Biochemist: The target is an ArnR1-like winged helix-turn-helix domain-containing protein from Methanolobus.

Target sequence: MGSGYIRRSRTAISVEILKTALEGAKKTHIVYSANLNFDMVNRYLEMLEEKGLIERKGNLYVTTSKGKEFQEIAKELGL

Starting minibinder sequence: DIIMEILLELFSRFKSADSKKAMIFYAFLLYRMLRIVFGGKNKEELKELQKLIEKAPKGDKVDKKLLEKIAKFFEKLMKILEEEESQ

Structural biologist: Every structure and binding outcome here is computed rather than measured.

Biochemist: What does E5P/L10Y, in the binder's first helix, do to the starting baseline?

Structural biologist: Predicted affinity falls, so the baseline stays. Binder E5 hydrogen-bonds to target T11, which proline only grazes. Y10 keeps leucine's contact with target L77 and adds a hydrogen bond to the target's I73 backbone. Proline may also strain the helix, but the mutations' effects can't be separated.

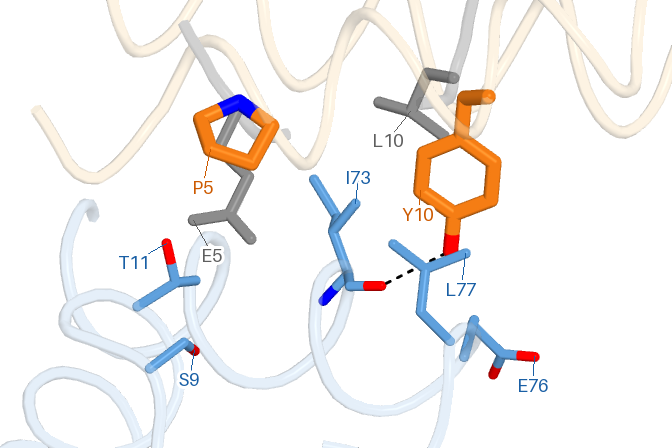
E5P/L10Y near target T11, I73 and L77, with old side chains gray, new ones orange and target residues blue. Here and below, any dashes link polar atoms that lie close in one sampled model; some don't hold up in repeat predictions, and the text doesn't count them.

Biochemist: And L10F/R32Y, with a mutation in each of the first two helices?

Structural biologist: It is predicted to be very harmful and is dropped. F10 spreads across target I73, E76 and L77, but binder R13 loses its hydrogen bond to the L77 backbone. Y32 gives up arginine's salt bridge to target E69 and hardly reaches I73. The wider nonpolar contact may not repay those polar losses.

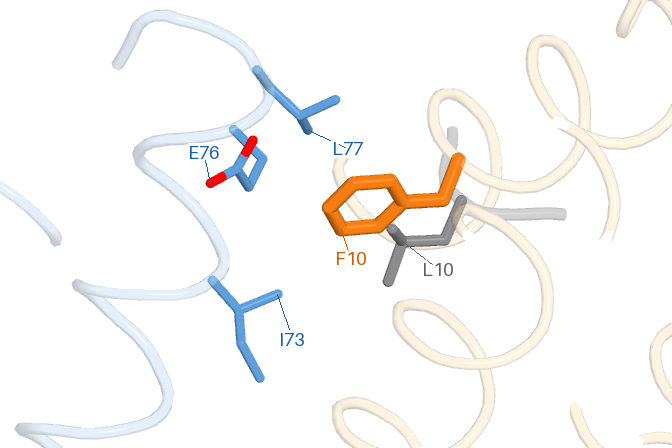
L10F beside target I73, E76 and L77.

Biochemist: How does I6Y/F25L fare?

Structural biologist: Predicted affinity falls sharply, and the pair is discarded. In the baseline, binder I6 nestles among target T11, F70 and A74, while binder F25 rests against target E76. The mutant can't be placed reliably, so its contacts are unknown. Tyrosine could be too bulky for isoleucine's niche, but that is conjecture.

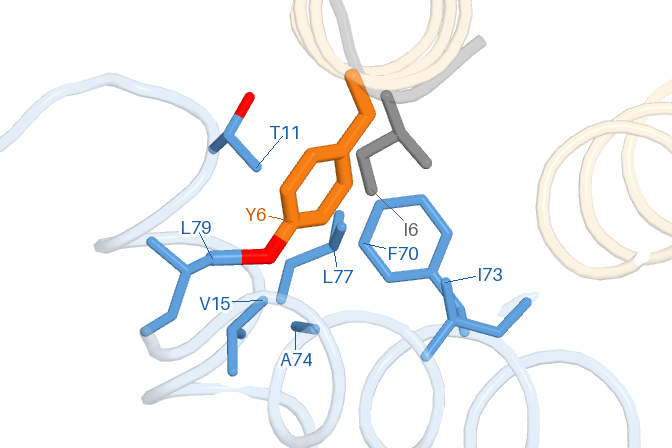
I6Y among target T11, F70, A74 and L77.

Biochemist: What about I3K/R13A, both in the first helix?

Structural biologist: That is expected to reduce affinity greatly, so neither is kept. Binder I3 lies against target K51, and lysine there brings two positive charges together. A13 loses arginine's hold on target L77, and binder E9 slips off that residue too. Repulsion and lost contact could both contribute.

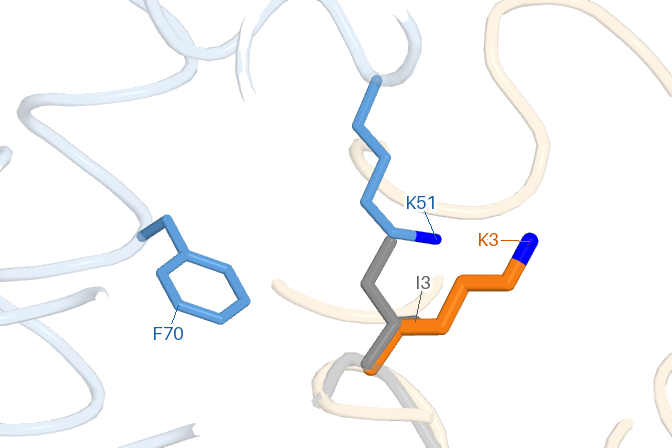
I3K near target K51 and F70.

Biochemist: What happens with R13P/I36V?

Structural biologist: Predicted affinity drops steeply, and the baseline stands. Binder V36 still meets target E69, as isoleucine does, but P13 loses the hydrogen bond and packing with target L77. Binder I2 also leaves target F70. A proline-distorted helix might explain such scattered losses, though valine can't be excluded.

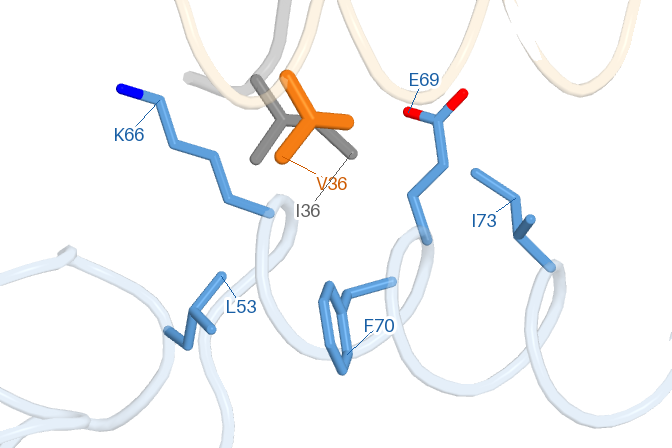
I36V near target K66, E69 and F70.

Biochemist: And F25R, in the second helix?

Structural biologist: It is predicted to be harmless, but offers no gain and isn't adopted. The binder's phenylalanine leans on target E76, whereas arginine forms a salt bridge with it. The two ways of meeting this glutamate seem roughly equivalent.

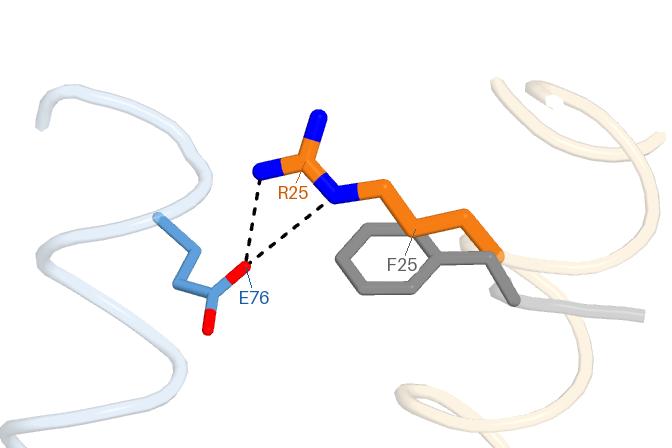
F25R beside target E76.

Biochemist: What does L10Y do by itself?

Structural biologist: Predicted affinity falls a long way, so leucine stays against target L77. The tyrosine design has no trustworthy placement, and the ring may be hard to accommodate. Oddly, it does worse alone than with E5P, which the contacts don't explain.

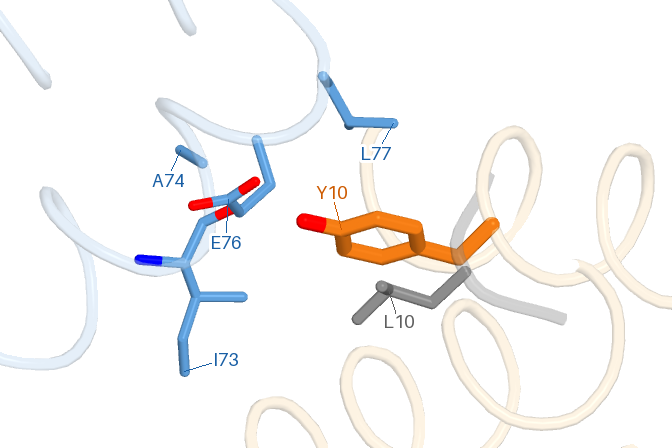
L10Y near target I73, A74, E76 and L77.

Biochemist: How about R13V?

Structural biologist: This is predicted to be very harmful and is rejected. Binder R13 both lies along target L77 and hydrogen-bonds to its backbone. Valine just brushes it, and its side chain has no donor. Arginine's reach and polar tip probably matter, consistent with the alanine and proline designs.

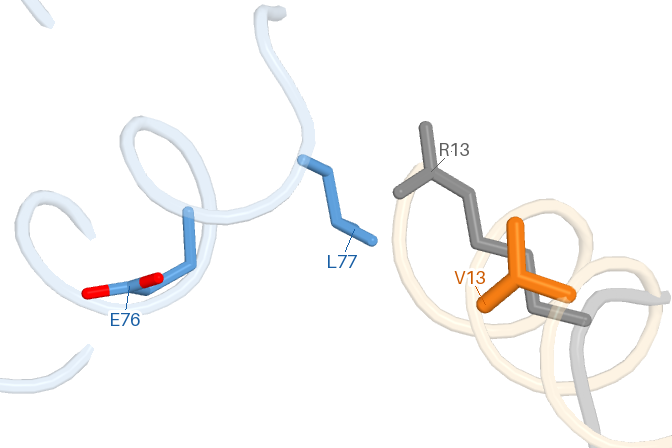
R13V near target E76 and L77.

Biochemist: What comes of D1Y/E5Y, at the binder's N-terminus?

Structural biologist: It is expected to reduce affinity severely and isn't kept. Binder D1 normally forms a salt bridge with target K51, and binder E5 a hydrogen bond with target T11. Both carboxylates are gone, a plausible cost, but the modelled complex is too uncertain to show what the tyrosines do.

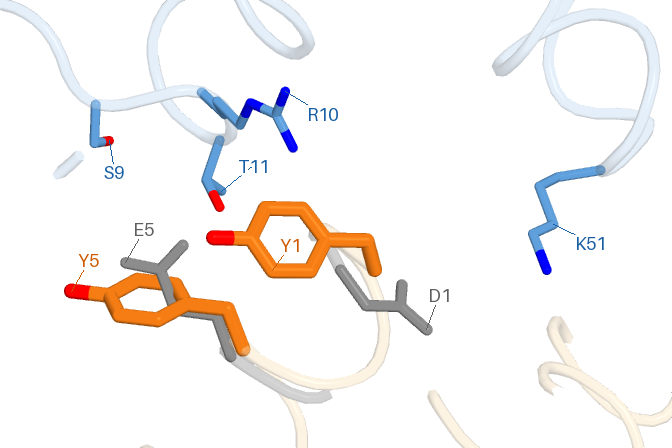
D1Y/E5Y near target S9, R10, T11 and K51.

Biochemist: And I2V, early in the first helix?

Structural biologist: Predicted affinity falls, so isoleucine remains. Binder I2 touches target R10, T11, M47 and F70. Valine keeps R10 and T11, even adding a backbone hydrogen bond to T11, but loses M47 and F70. Being one carbon shorter apparently leaves this hydrophobic recess underfilled.

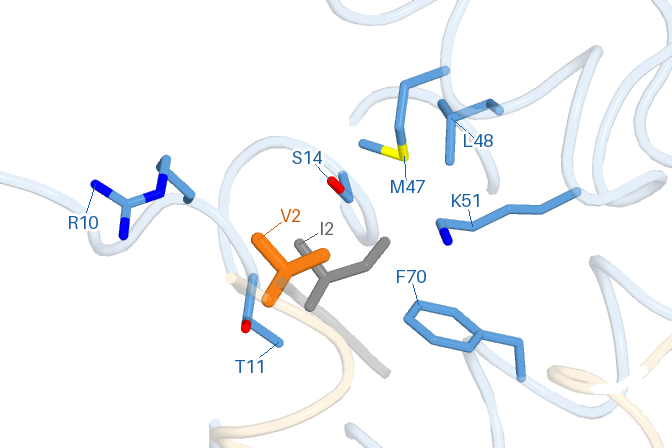
I2V among target R10, T11, M47 and F70.

Biochemist: What does M33A do in the second helix?

Structural biologist: It is predicted to be harmful and is set aside. The binder's methionine covers target F70 and I73, while alanine scarcely reaches I73. Binder I2 picks up target S14, but that seems poor compensation for uncovering a hydrophobic patch.

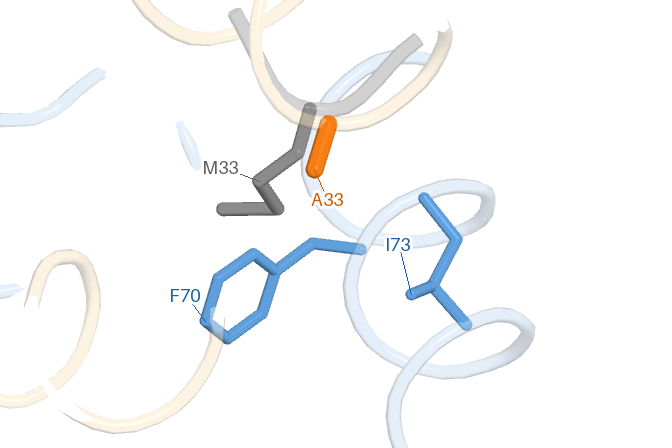
M33A facing target F70 and I73.

Biochemist: And its neighbor, with R32V?

Structural biologist: That is expected to reduce affinity, leaving the baseline unchanged. Valine preserves the contact with target I73 but loses both packing and the salt bridge with target E69. This suggests that binder R32 contributes through its charged end as well as its hydrocarbon stem.

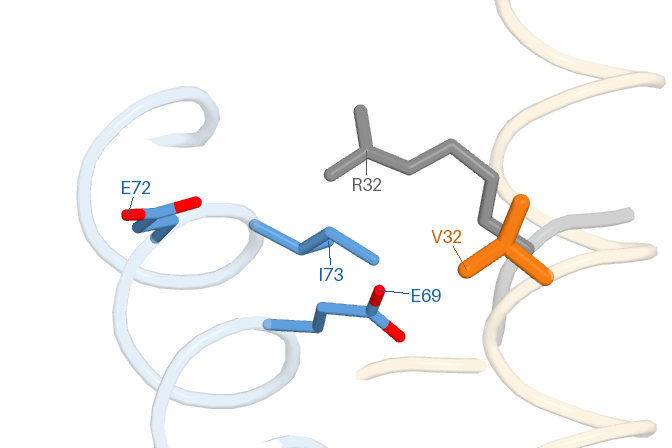
R32V near target E69, E72 and I73.

Biochemist: What about Y26I/G39E, in the second helix and a loop?

Structural biologist: Predicted affinity is about unchanged, and the pair isn't carried forward. Binder Y26 only skims target L77, and isoleucine makes no lasting contact. Binder G39 is marginally near target K66, with which glutamate forms a salt bridge. Exposed bridges often add little because water competes, though the mutations might also cancel.

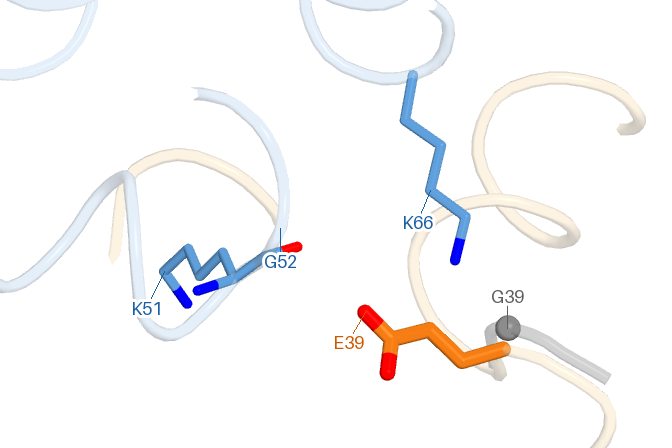
G39E near target K51, G52 and K66.

Biochemist: How does I3L fare?

Structural biologist: Predicted affinity rises, and this becomes the baseline. Leucine retains isoleucine's contact with target K51 and also reaches target F70, while binder I6 gains target L77. Branching farther from the backbone probably lets a side chain of the same size fit the hydrophobic surface better.

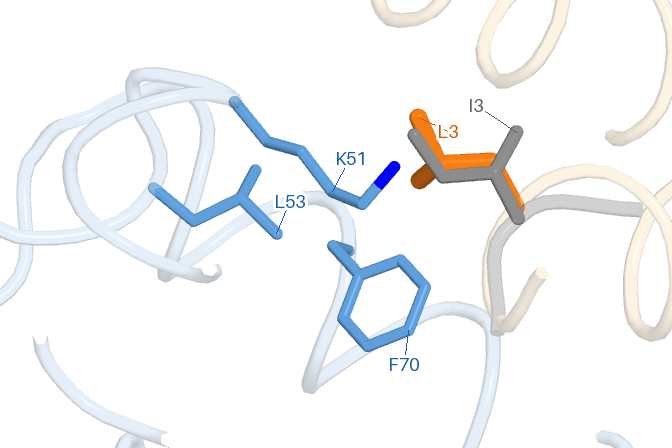
I3L beside target K51, L53 and F70.

Biochemist: On that baseline, what does L3F/I36L do?

Structural biologist: It is predicted to be helpful, and both mutations enter the baseline. F3 keeps target K51 and F70 and extends to L53. L36 keeps target E69 and F70 and adds K66. Binder L29 gains target I73, although binder R32 loses its packing against E69. Fuller coverage around F70 is the likely benefit, but neither mutation can be credited alone.

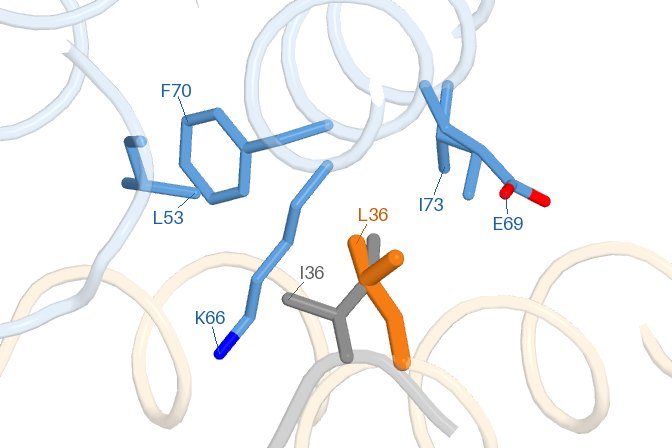
I36L near target L53, K66, E69, F70 and I73.

Biochemist: And L29M, in the second helix?

Structural biologist: Predicted affinity falls heavily, so L29 is retained. Methionine keeps leucine's contacts with target I73 and E76 and adds L77. However, binder I6 loses target L77, and binder F25 loses target E76. The longer chain may displace its neighbors, though the contacts don't fully explain so large a drop.

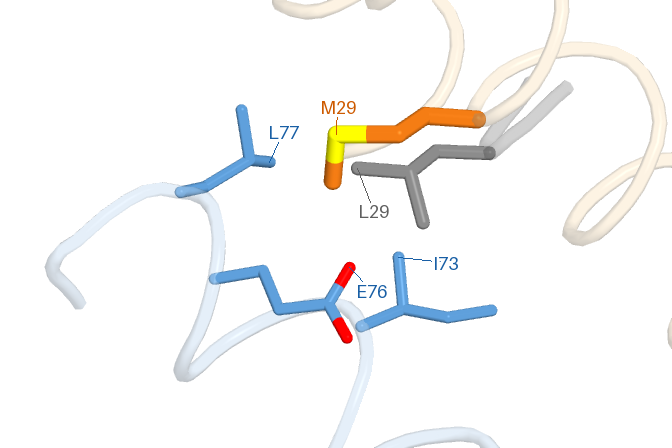
L29M against target I73, E76 and L77.

Biochemist: What happens with I2T/L10V?

Structural biologist: The pair is predicted to be very harmful and is dropped. T2 holds on to target T11 and F70 but loses isoleucine's contacts with R10, M47 and K51. V10, like leucine, touches target L77. The smaller, more polar residue at binder position 2 is a reasonable suspect, given I2V, but valine at 10 may contribute.

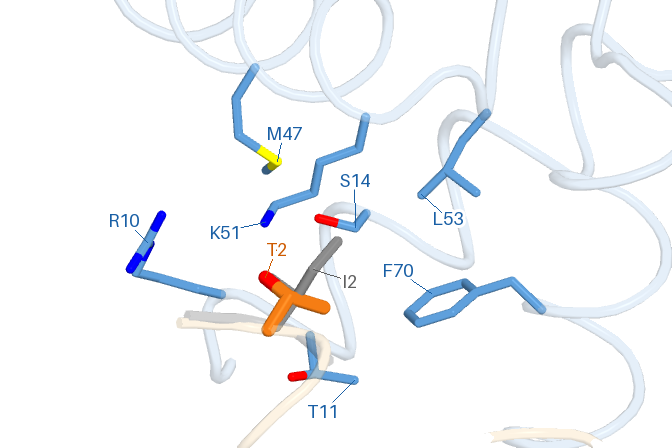
I2T among target R10, T11, M47, K51 and F70.

Biochemist: And E5M/R32A?

Structural biologist: This is expected to reduce affinity, so the baseline holds. M5 loses glutamate's hydrogen bond to target T11. A32 loses the salt bridge to target E69 and nearly all contact with I73, which binder L29 also leaves. That fits the earlier designs at these positions, without showing which loss matters more.

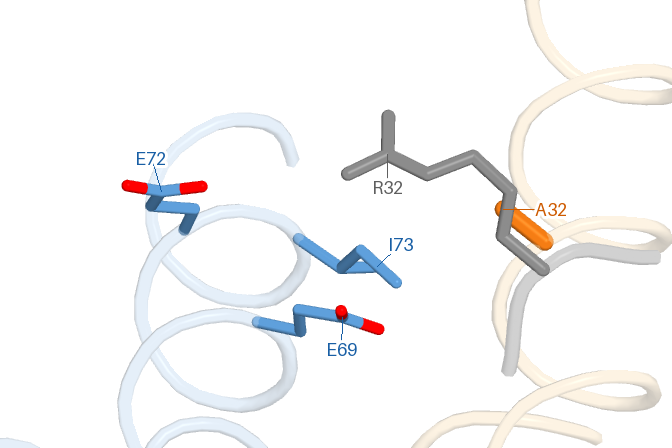
R32A near target E69, E72 and I73.

Biochemist: Which design is best overall?

Structural biologist: The one carrying I3F/I36L relative to the start, reached by way of I3L. Its predicted affinity is higher than the starting design's, and its interface is modelled with confidence.

Final sequence: DIFMEILLELFSRFKSADSKKAMIFYAFLLYRMLRLVFGGKNKEELKELQKLIEKAPKGDKVDKKLLEKIAKFFEKLMKILEEEESQ

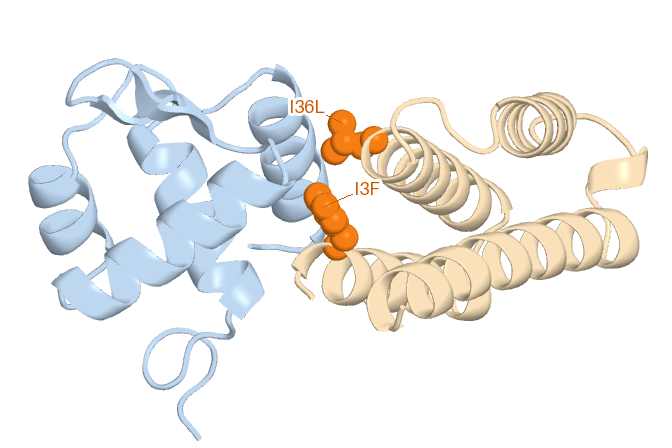
The final complex, with the target pale blue, the binder pale orange and side chains differing from the start as orange spheres.

Biochemist: So what does this target want from a binder?

Structural biologist: The predictions favor closely fitted hydrophobic side chains over target F70, I73 and L77. On the binder, that means isoleucine at 2 and 6, leucine at 10 and 29, and methionine at 33. At 3, leucine is favored over isoleucine, and phenylalanine there with leucine at 36 does better still.

Around that core, they favor binder R13 reaching the target's L77 backbone and binder R32 pairing with target E69. Binder D1 and E5, facing target K51 and T11, seem worth keeping, though neither is changed alone. Binder position 25 accepts phenylalanine or arginine.

They disfavor shortening binder positions 2, 13, 32 or 33, tyrosine at 10 and methionine at 29. Helical prolines, tyrosine at 6 and a positive charge beside target K51 also look risky, on evidence from paired mutations only. An added salt bridge or contact brings no assured gain in predicted affinity, especially when neighboring residues lose theirs.